This site asked a binder to handle several kinds of chemistry at once: a long loop carrying acidic side chains and exposed backbone, a group of aromatic and aliphatic residues, and strands bearing arginines. The target was the UPF0225 protein Tmz1t_2006 from Pseudomonadota, and the starting design was a helical minibinder of 63 residues.

Target sequence: MIPSTPCPCGSGRAFGACCGPVLAGERPAPTAEALMRSRYTAFTLRDTAYLLASWHPSTRPQDLALDEQPPPKWLGLDVRAHRPLADTRAEVEFLARCRIGGRARRLHETSRFVKEDGRWYYVDGDLHD

Starting binder: NRAARELRRRLRRFQRAVRRDGSYKRRFYLRFLMIVGAFEDDADDPEIAEILRELRRFYRENA

Co-folded model of the target and the binder:
Amino acid sequence: MIPSTPCPCGSGRAFGACCGPVLAGERPAPTAEALMRSRYTAFTLRDTAYLLASWHPSTRPQDLALDEQPPPKWLGLDVRAHRPLADTRAEVEFLARCRIGGRARRLHETSRFVKEDGRWYYVDGDLHD
Amino acid sequence: NRAARELRRRLRRFQRAVRRDGSYKRRFYLRFLMIVGAFEDDADDPEIAEILRELRRFYRENA
Repeated sequence: MIPSTPCPCGSGRAFGACCGPVLAGERPAPTAEALMRSRYTAFTLRDTAYLLASWHPSTRPQDLALDEQPPPKWLGLDVRAHRPLADTRAEVEFLARCRIGGRARRLHETSRFVKEDGRWYYVDGDLHD
Repeated sequence: NRAARELRRRLRRFQRAVRRDGSYKRRFYLRFLMIVGAFEDDADDPEIAEILRELRRFYRENA
């Protein structure tokens, strides 16, 4: 992805100034929201390695099967809330939209994050109707 | 029926993944939607429809 491209996460920043350096391992995500945005961008790029590496080991799946067909066409991300619960714990509520097989789908989730050894990790989340 | 065979293969792969690793329904939701999305427009075929019902029941019961 070209660094000047609008970041897929919908932050309004260029990819190279938003998710790009985080995905490349050039800097850690500074907040749980930044990690969540980077994980959305990784889904749009089908970056399985980043998704697994940013998943907390206690909840990390053995495989993500992002090669399933048809792939989602990602339509956007709306971060609804970012709730720092402690220095090392946070929640992010978001709505992600995609199209799969010609049908619009919504992923509305409150995701939980922990910070360990200076790095934020995704733990799990609650899907909303 | 080539589509039905493919859907059955994807169902079996999905079931194995859930049984191996199925602590949280959330992990499998996107994958479930991708399988449904690949075949739901073919549900006029009774064989496809039956397998899709099997998939939806499995997801509901194992989450």

The binder's first helix lay along the acidic loop, its second supplied most of the nonpolar contact, and the loop after it faced the target's arginines. Each substitution was made in the incumbent, meaning the best binder up to that point. All structures and effects on binding were computed, and none was measured.

## Trial 1: R31F

Note on R31F: predicted binding fell sharply. In helix 2 of the binder, R31 had formed salt bridges with target D63 and E68 and rested against A65. Phenylalanine left the binder without a reliable pose, perhaps because a rigid ring with no hydrogen-bonding groups suited this polar loop poorly.

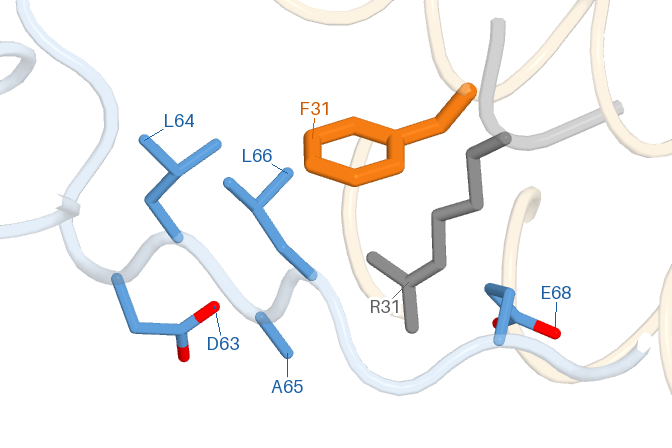
R31F beside target D63, A65 and E68, with the old side chain in gray, the new one in orange and target residues in blue. Dashes in these pictures mark polar contacts in a single prediction; only those that persist from model to model count as bonds in the text.

## Trial 2: R10E

Variant R10E had far lower predicted affinity than the incumbent. From helix 1, the arginine had paired with target E68 and hydrogen-bonded to the backbone of target Q69. The variant could not be placed with confidence, and the likely cause was that an attraction to E68 had become a repulsion.

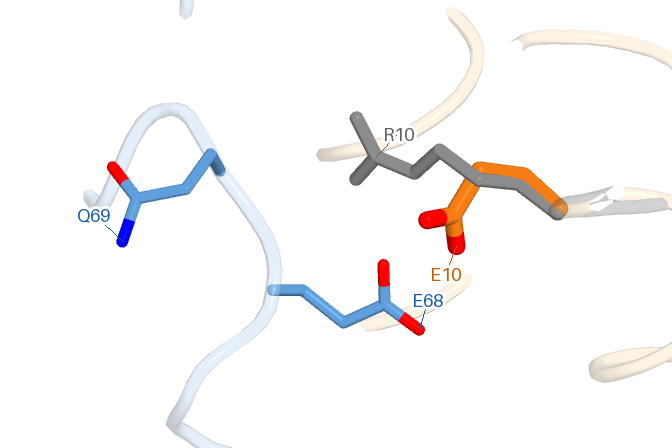
R10E, laid onto the earlier design's pose, with target E68 and Q69.

## Trial 3: L30V

With L30V in place, the target was predicted to be engaged less well than by the incumbent. The helix 2 leucine had nestled against target F43, P72 and W74, whereas valine only grazed P72 and W74. Packing also lapsed between binder R31 and target E68, and between binder M34 and target I100. Valine was probably too short to fill this hydrophobic patch.

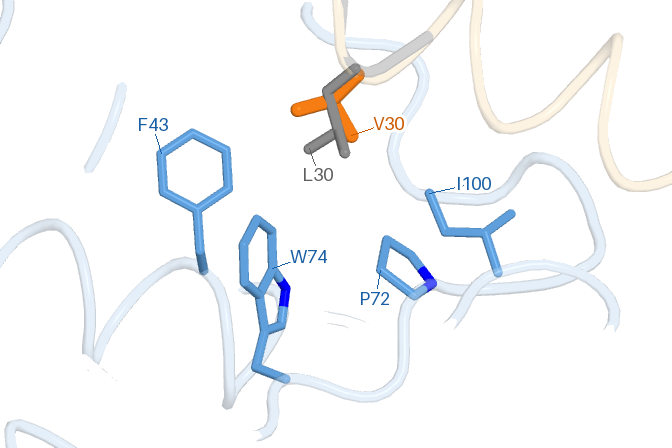
L30V with target F43, P72, W74 and I100.

## Trial 4: I35G

Note on I35G: computed binding dropped steeply. The isoleucine had only brushed target E68, yet no dependable pose emerged without it. So slight a contact did not explain the loss. Glycine may have destabilized helix 2 or removed packing within the binder.

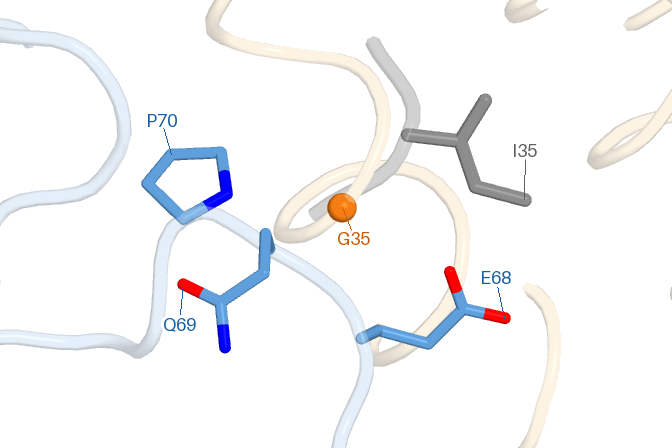
I35G, superimposed on the earlier design's pose, with target E68, Q69 and P70.

## Trial 5: E40Q

For variant E40Q, modelled affinity was lower than the incumbent's. In the loop after helix 2, the glutamate had made salt bridges with target R103 and R105. Glutamine still lay against R103 but lost the ion pairing, and binder R26 also lost its bridge to target E109. Since glutamine is close to glutamate in size, the missing charge was the likeliest cause.

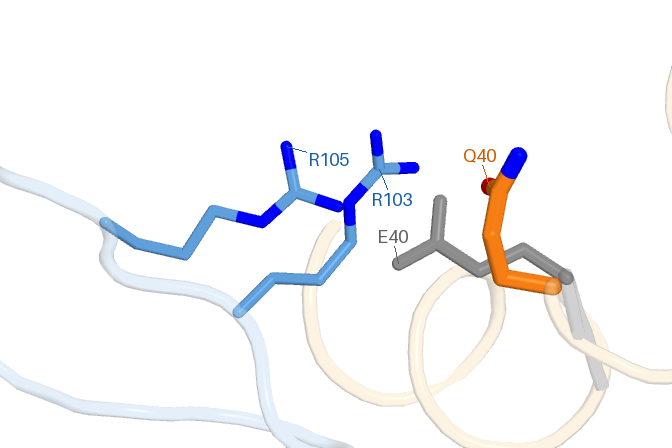
E40Q with target R103 and R105.

## Trial 6: L33I

With L33I in place, predicted engagement was far poorer than the incumbent's. The helix 2 leucine had leaned on target I100 and R105, and its isomer gave no trustworthy pose. Isoleucine branches nearer the backbone, which may have spoiled the fit or strained the helix. Hydrophobicity alone was apparently not enough.

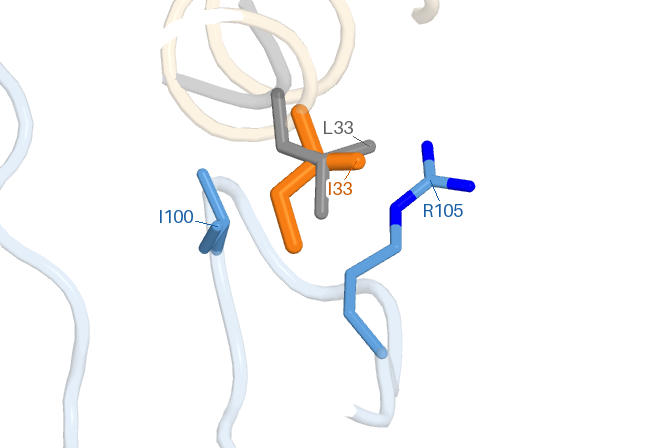
L33I with target I100 and R105.

## Trial 7: R31Q

Note on R31Q: predicted binding went up, and the variant became the incumbent. Glutamine gave up the arginine's salt bridges with target D63 and E68. Instead it hydrogen-bonded to the target backbone at D63 and L64 and sat against L64 and A65. A compact amide probably matched the loop's backbone better than arginine did, in a way that phenylalanine could not.

The interface also changed elsewhere. Target E68 gained a salt bridge with binder R9 and packing from binder R10, although the like charge of binder E6 now lay close to it. Binder Y24 and Y29 lost their packing against target T59 and L107, respectively, and binder R26 lost its bridge to target E109.

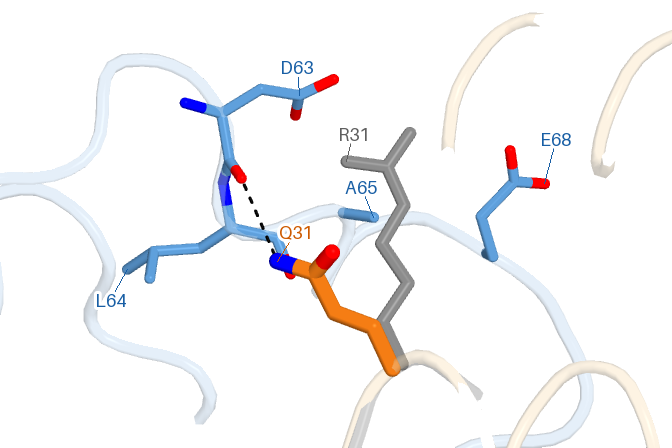
R31Q with target D63, L64, A65 and E68.

## Trial 8: A17K

Variant A17K fell far below the new incumbent in predicted affinity. The helix 1 alanine had scarcely reached target D63, while lysine formed a salt bridge with it, as did binder R20. Despite this and some added packing, binder R9 and R10 lost their bridge and packing with target E68. Accommodating the long side chain may have drawn helix 1 away from a more useful arrangement.

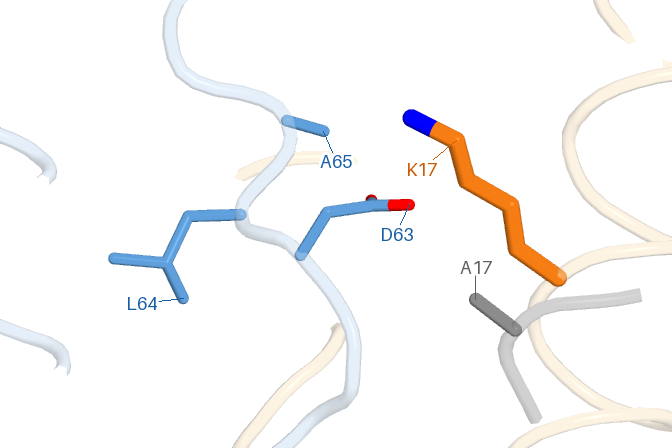
A17K with target D63, L64 and A65.

## Trial 9: M34A

With M34A in place, modelled engagement was much weaker than the incumbent's. Methionine had extended from helix 2 to lie against target E68 and P72. With alanine the binder's placement became uncertain, presumably because a methyl group could not span that distance.

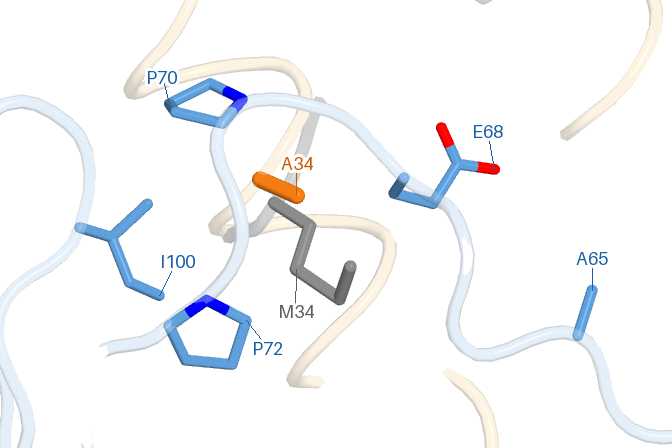
M34A with target E68, P70, P72 and I100.

## Trial 10: R13N

Note on R13N: predicted binding went down. In the incumbent, this helix 1 arginine had formed salt bridges with target D63, D67 and E68 and touched A65. Asparagine made no lasting contact with the target, and binder D21 came away from target P61. The acidic cluster seemed to call for the reach and charge that asparagine lacked.

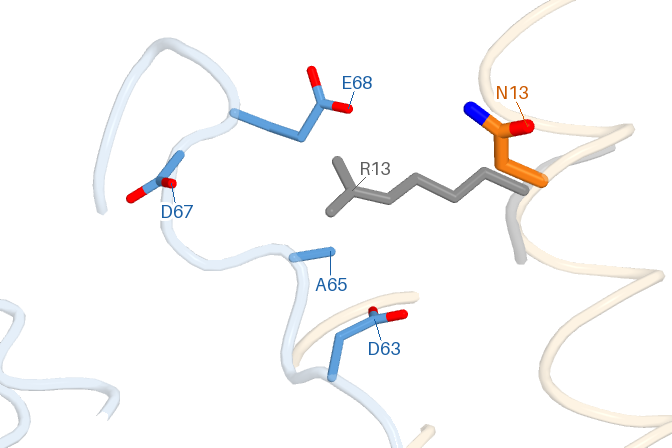
R13N with target D63, A65, D67 and E68.

## Trial 11: M34T

The computed affinity of variant M34T was far lower than the incumbent's. Threonine kept the contact with target E68 but not with P72. Binder R20 and R27 picked up contacts, while binder R9 and R10 let go of target E68. As with alanine, a shorter side chain seemed unable to reproduce methionine's nonpolar packing.

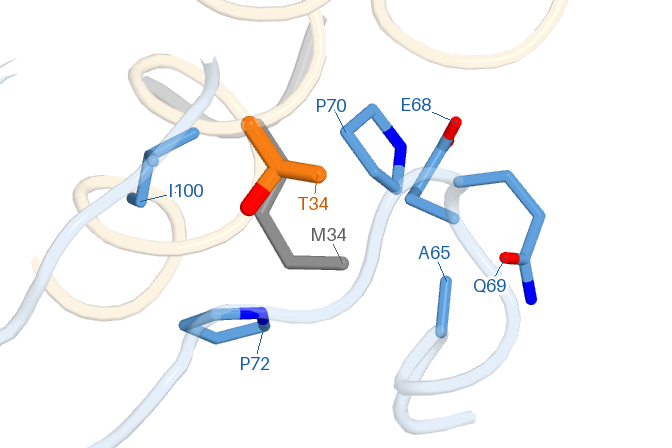
M34T with target E68, Q69, P70 and P72.

## Trial 12: L33K

With L33K in place, the target was expected to be bound far less well than by the incumbent. Leucine's packing against target I100 and R105 gave way to an unreliable pose. Lysine may have been repelled by R105, but since neutral isoleucine had also fared badly, leucine's particular shape probably mattered as well.

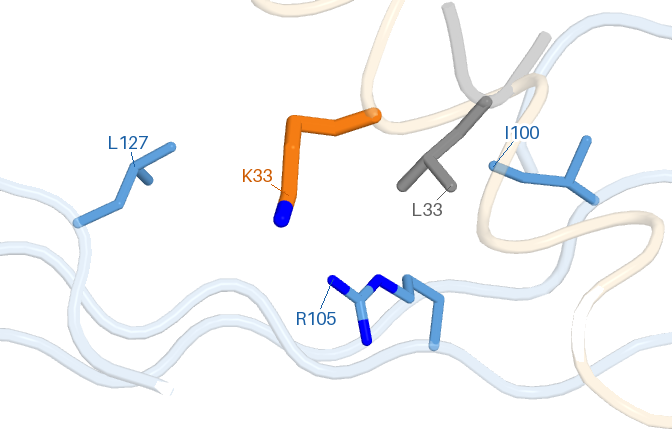
L33K with target I100, R105 and L127.

## Trial 13: R20H

Note on R20H: modelled binding declined. At this helix 1 position, histidine both hydrogen-bonded to target Q62 and rested against it, just as arginine had. The contacts did not account for the difference.

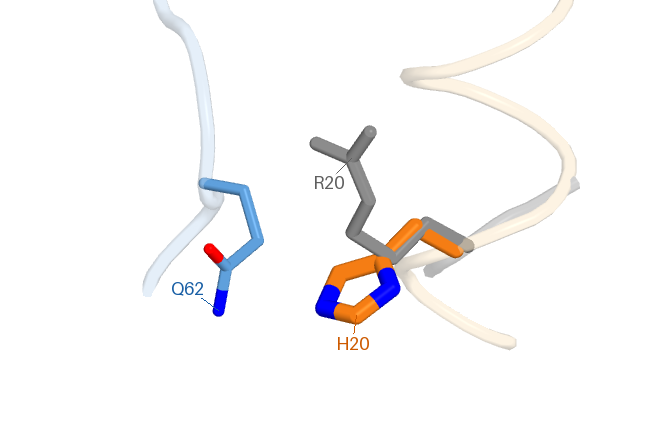
R20H with target Q62.

## Trial 14: R26S

Variant R26S had higher predicted affinity than the incumbent and replaced it, carrying R31Q forward. Near the start of helix 2, the arginine had already lost its salt bridge and was only resting on target L127. Serine kept that contact and added a hydrogen bond to the backbone of target G125. Binder R27 gained packing against target W55 and P61, while binder L33 lost its contact with target I100. The small hydroxyl side chain may have let this end of the helix settle closer.

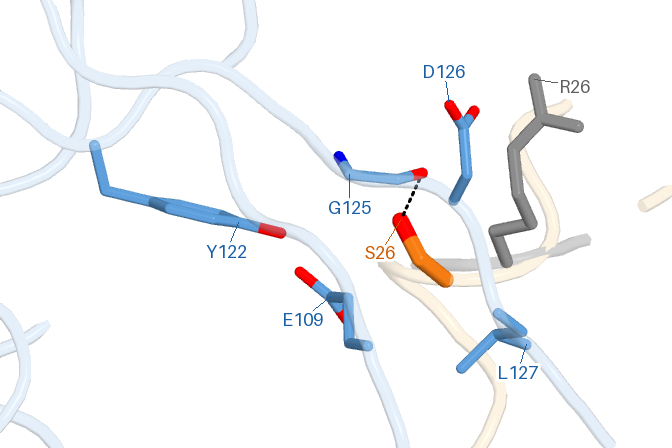
R26S with target E109, Y122, G125 and L127.

## Trial 15: M34A

With M34A in place, now alongside S26, predicted engagement was far worse than the incumbent's. Where methionine had pressed against target E68 and P72, alanine merely skimmed target E68, Q69, P70 and I100. The binder shifted, gaining contacts through its residues 24 to 26 and losing those of R9 and R10 with target E68. Methionine appeared to help hold the pose in this background too.

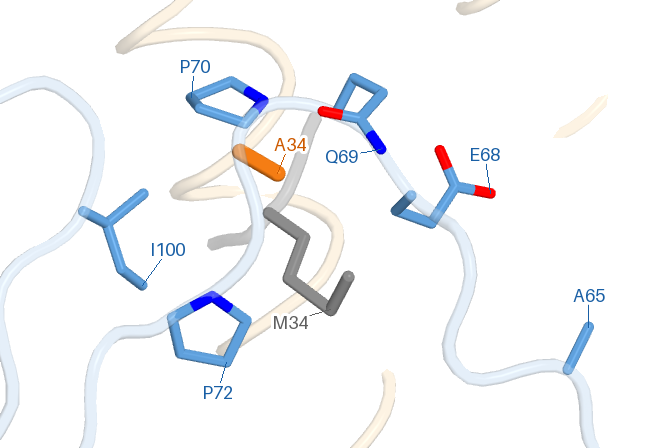
M34A with target E68, Q69, P70, P72 and I100.

## Trial 16: E50A

Note on E50A: predicted binding stayed about level, and the incumbent was kept. Neither glutamate nor alanine at this helix 3 position made a persistent contact with the target, which was consistent with the neutral result.

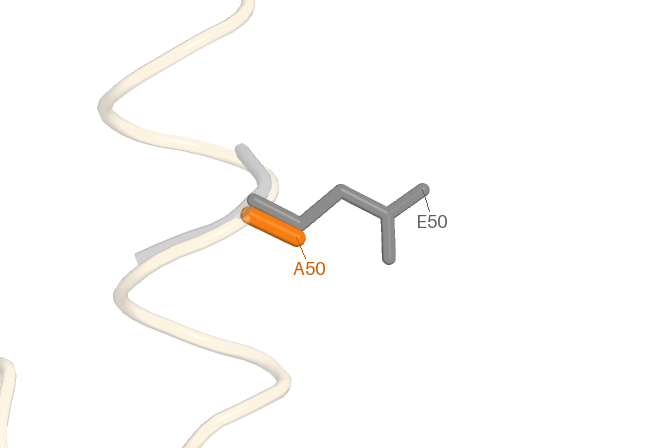
E50A, with no target residue near enough to be drawn.

## Trial 17: R20E

Variant R20E was similar to the incumbent in computed affinity and was not carried forward. The arginine's hydrogen bond and packing with target Q62 dwindled to a glancing contact, and binder Q31 lost its hydrogen bond to the backbone of target D63. The bond to Q62 thus seemed dispensable. The contacts did not explain why glutamate was tolerated when histidine, in an earlier incumbent, had not been.

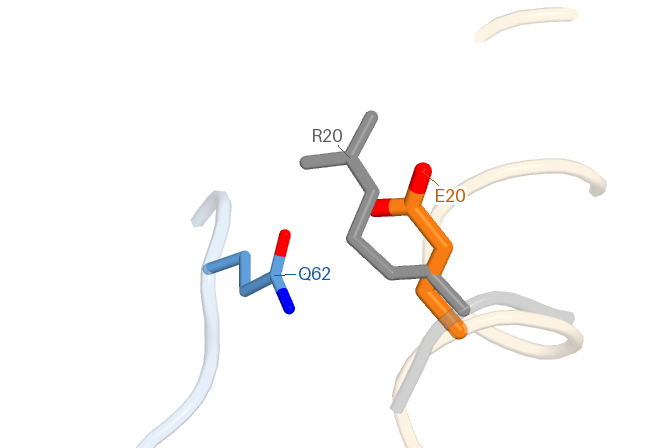
R20E with target Q62.

## Trial 18: M34E

With M34E in place, modelled engagement fell far short of the incumbent's, and no credible pose was found. The substitution put a carboxylate where methionine had met target E68 and P72. Loss of nonpolar packing was the probable link with the alanine and threonine variants, and repulsion from E68 may have added to it.

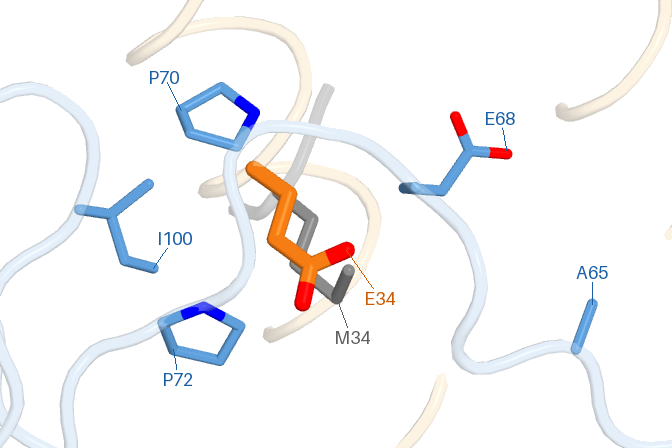
M34E with target A65, E68, P70 and P72.

## Trial 19: Y24P

Note on Y24P: predicted binding was essentially unchanged, so the incumbent stood. In the loop before helix 2, tyrosine had made only marginal contact with target D124. Proline fitted against it more closely without a clear benefit, suggesting that this position contributed little.

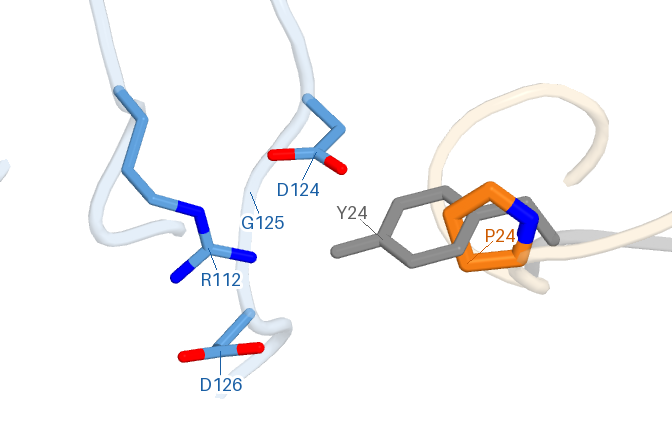
Y24P with target R112, D124, G125 and D126.

## The resulting design

The best design was the one from trial 14, which combined R31Q and R26S. Its interface was modelled with confidence, and its predicted binding was far better than that of the starting design.

Final binder: NRAARELRRRLRRFQRAVRRDGSYKSRFYLQFLMIVGAFEDDADDPEIAEILRELRRFYRENA

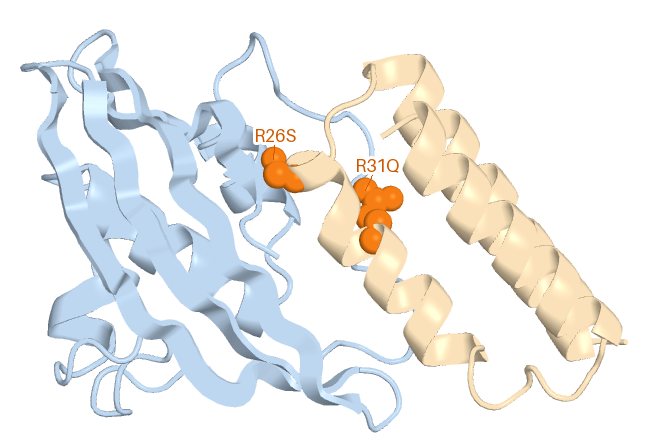
The whole final complex, with the target in pale blue, the binder in pale orange and the side chains changed by R26S and R31Q as orange spheres.

## What the predictions favored

At the center of the interface, the predictions favored nonpolar side chains of specific length and shape on helix 2. In the final design, binder L30 met target F43, W74 and L107, binder L33 met target R105, and binder M34 met target E68 and P72. Every shorter, differently branched or charged replacement tried at these positions lowered predicted binding.

Around that center, they favored complementary charge. Binder R9, R10 and R13 gathered at the acidic loop around target E68, while binder E40 and D41 faced target R103, with E40 also reaching R105. Substitutions supported the roles of R10, R13 and E40, whereas those of R9 and D41 rested on modelled contacts alone.

Where target backbone was within reach, the predictions favored smaller, neutral hydrogen-bonding residues over arginine: glutamine at binder position 31 and serine at 26. A salt bridge was no guarantee of improvement, since R31Q gave up ion pairing at its own position and A17K introduced it.

The binder tolerated proline at 24, alanine at 50 and glutamate at 20. Beyond disturbing the nonpolar center, the predictions argued against phenylalanine at 31, lysine at 17, glycine at 35, histidine at 20, and removing or reversing the charges at 10, 13 and 40.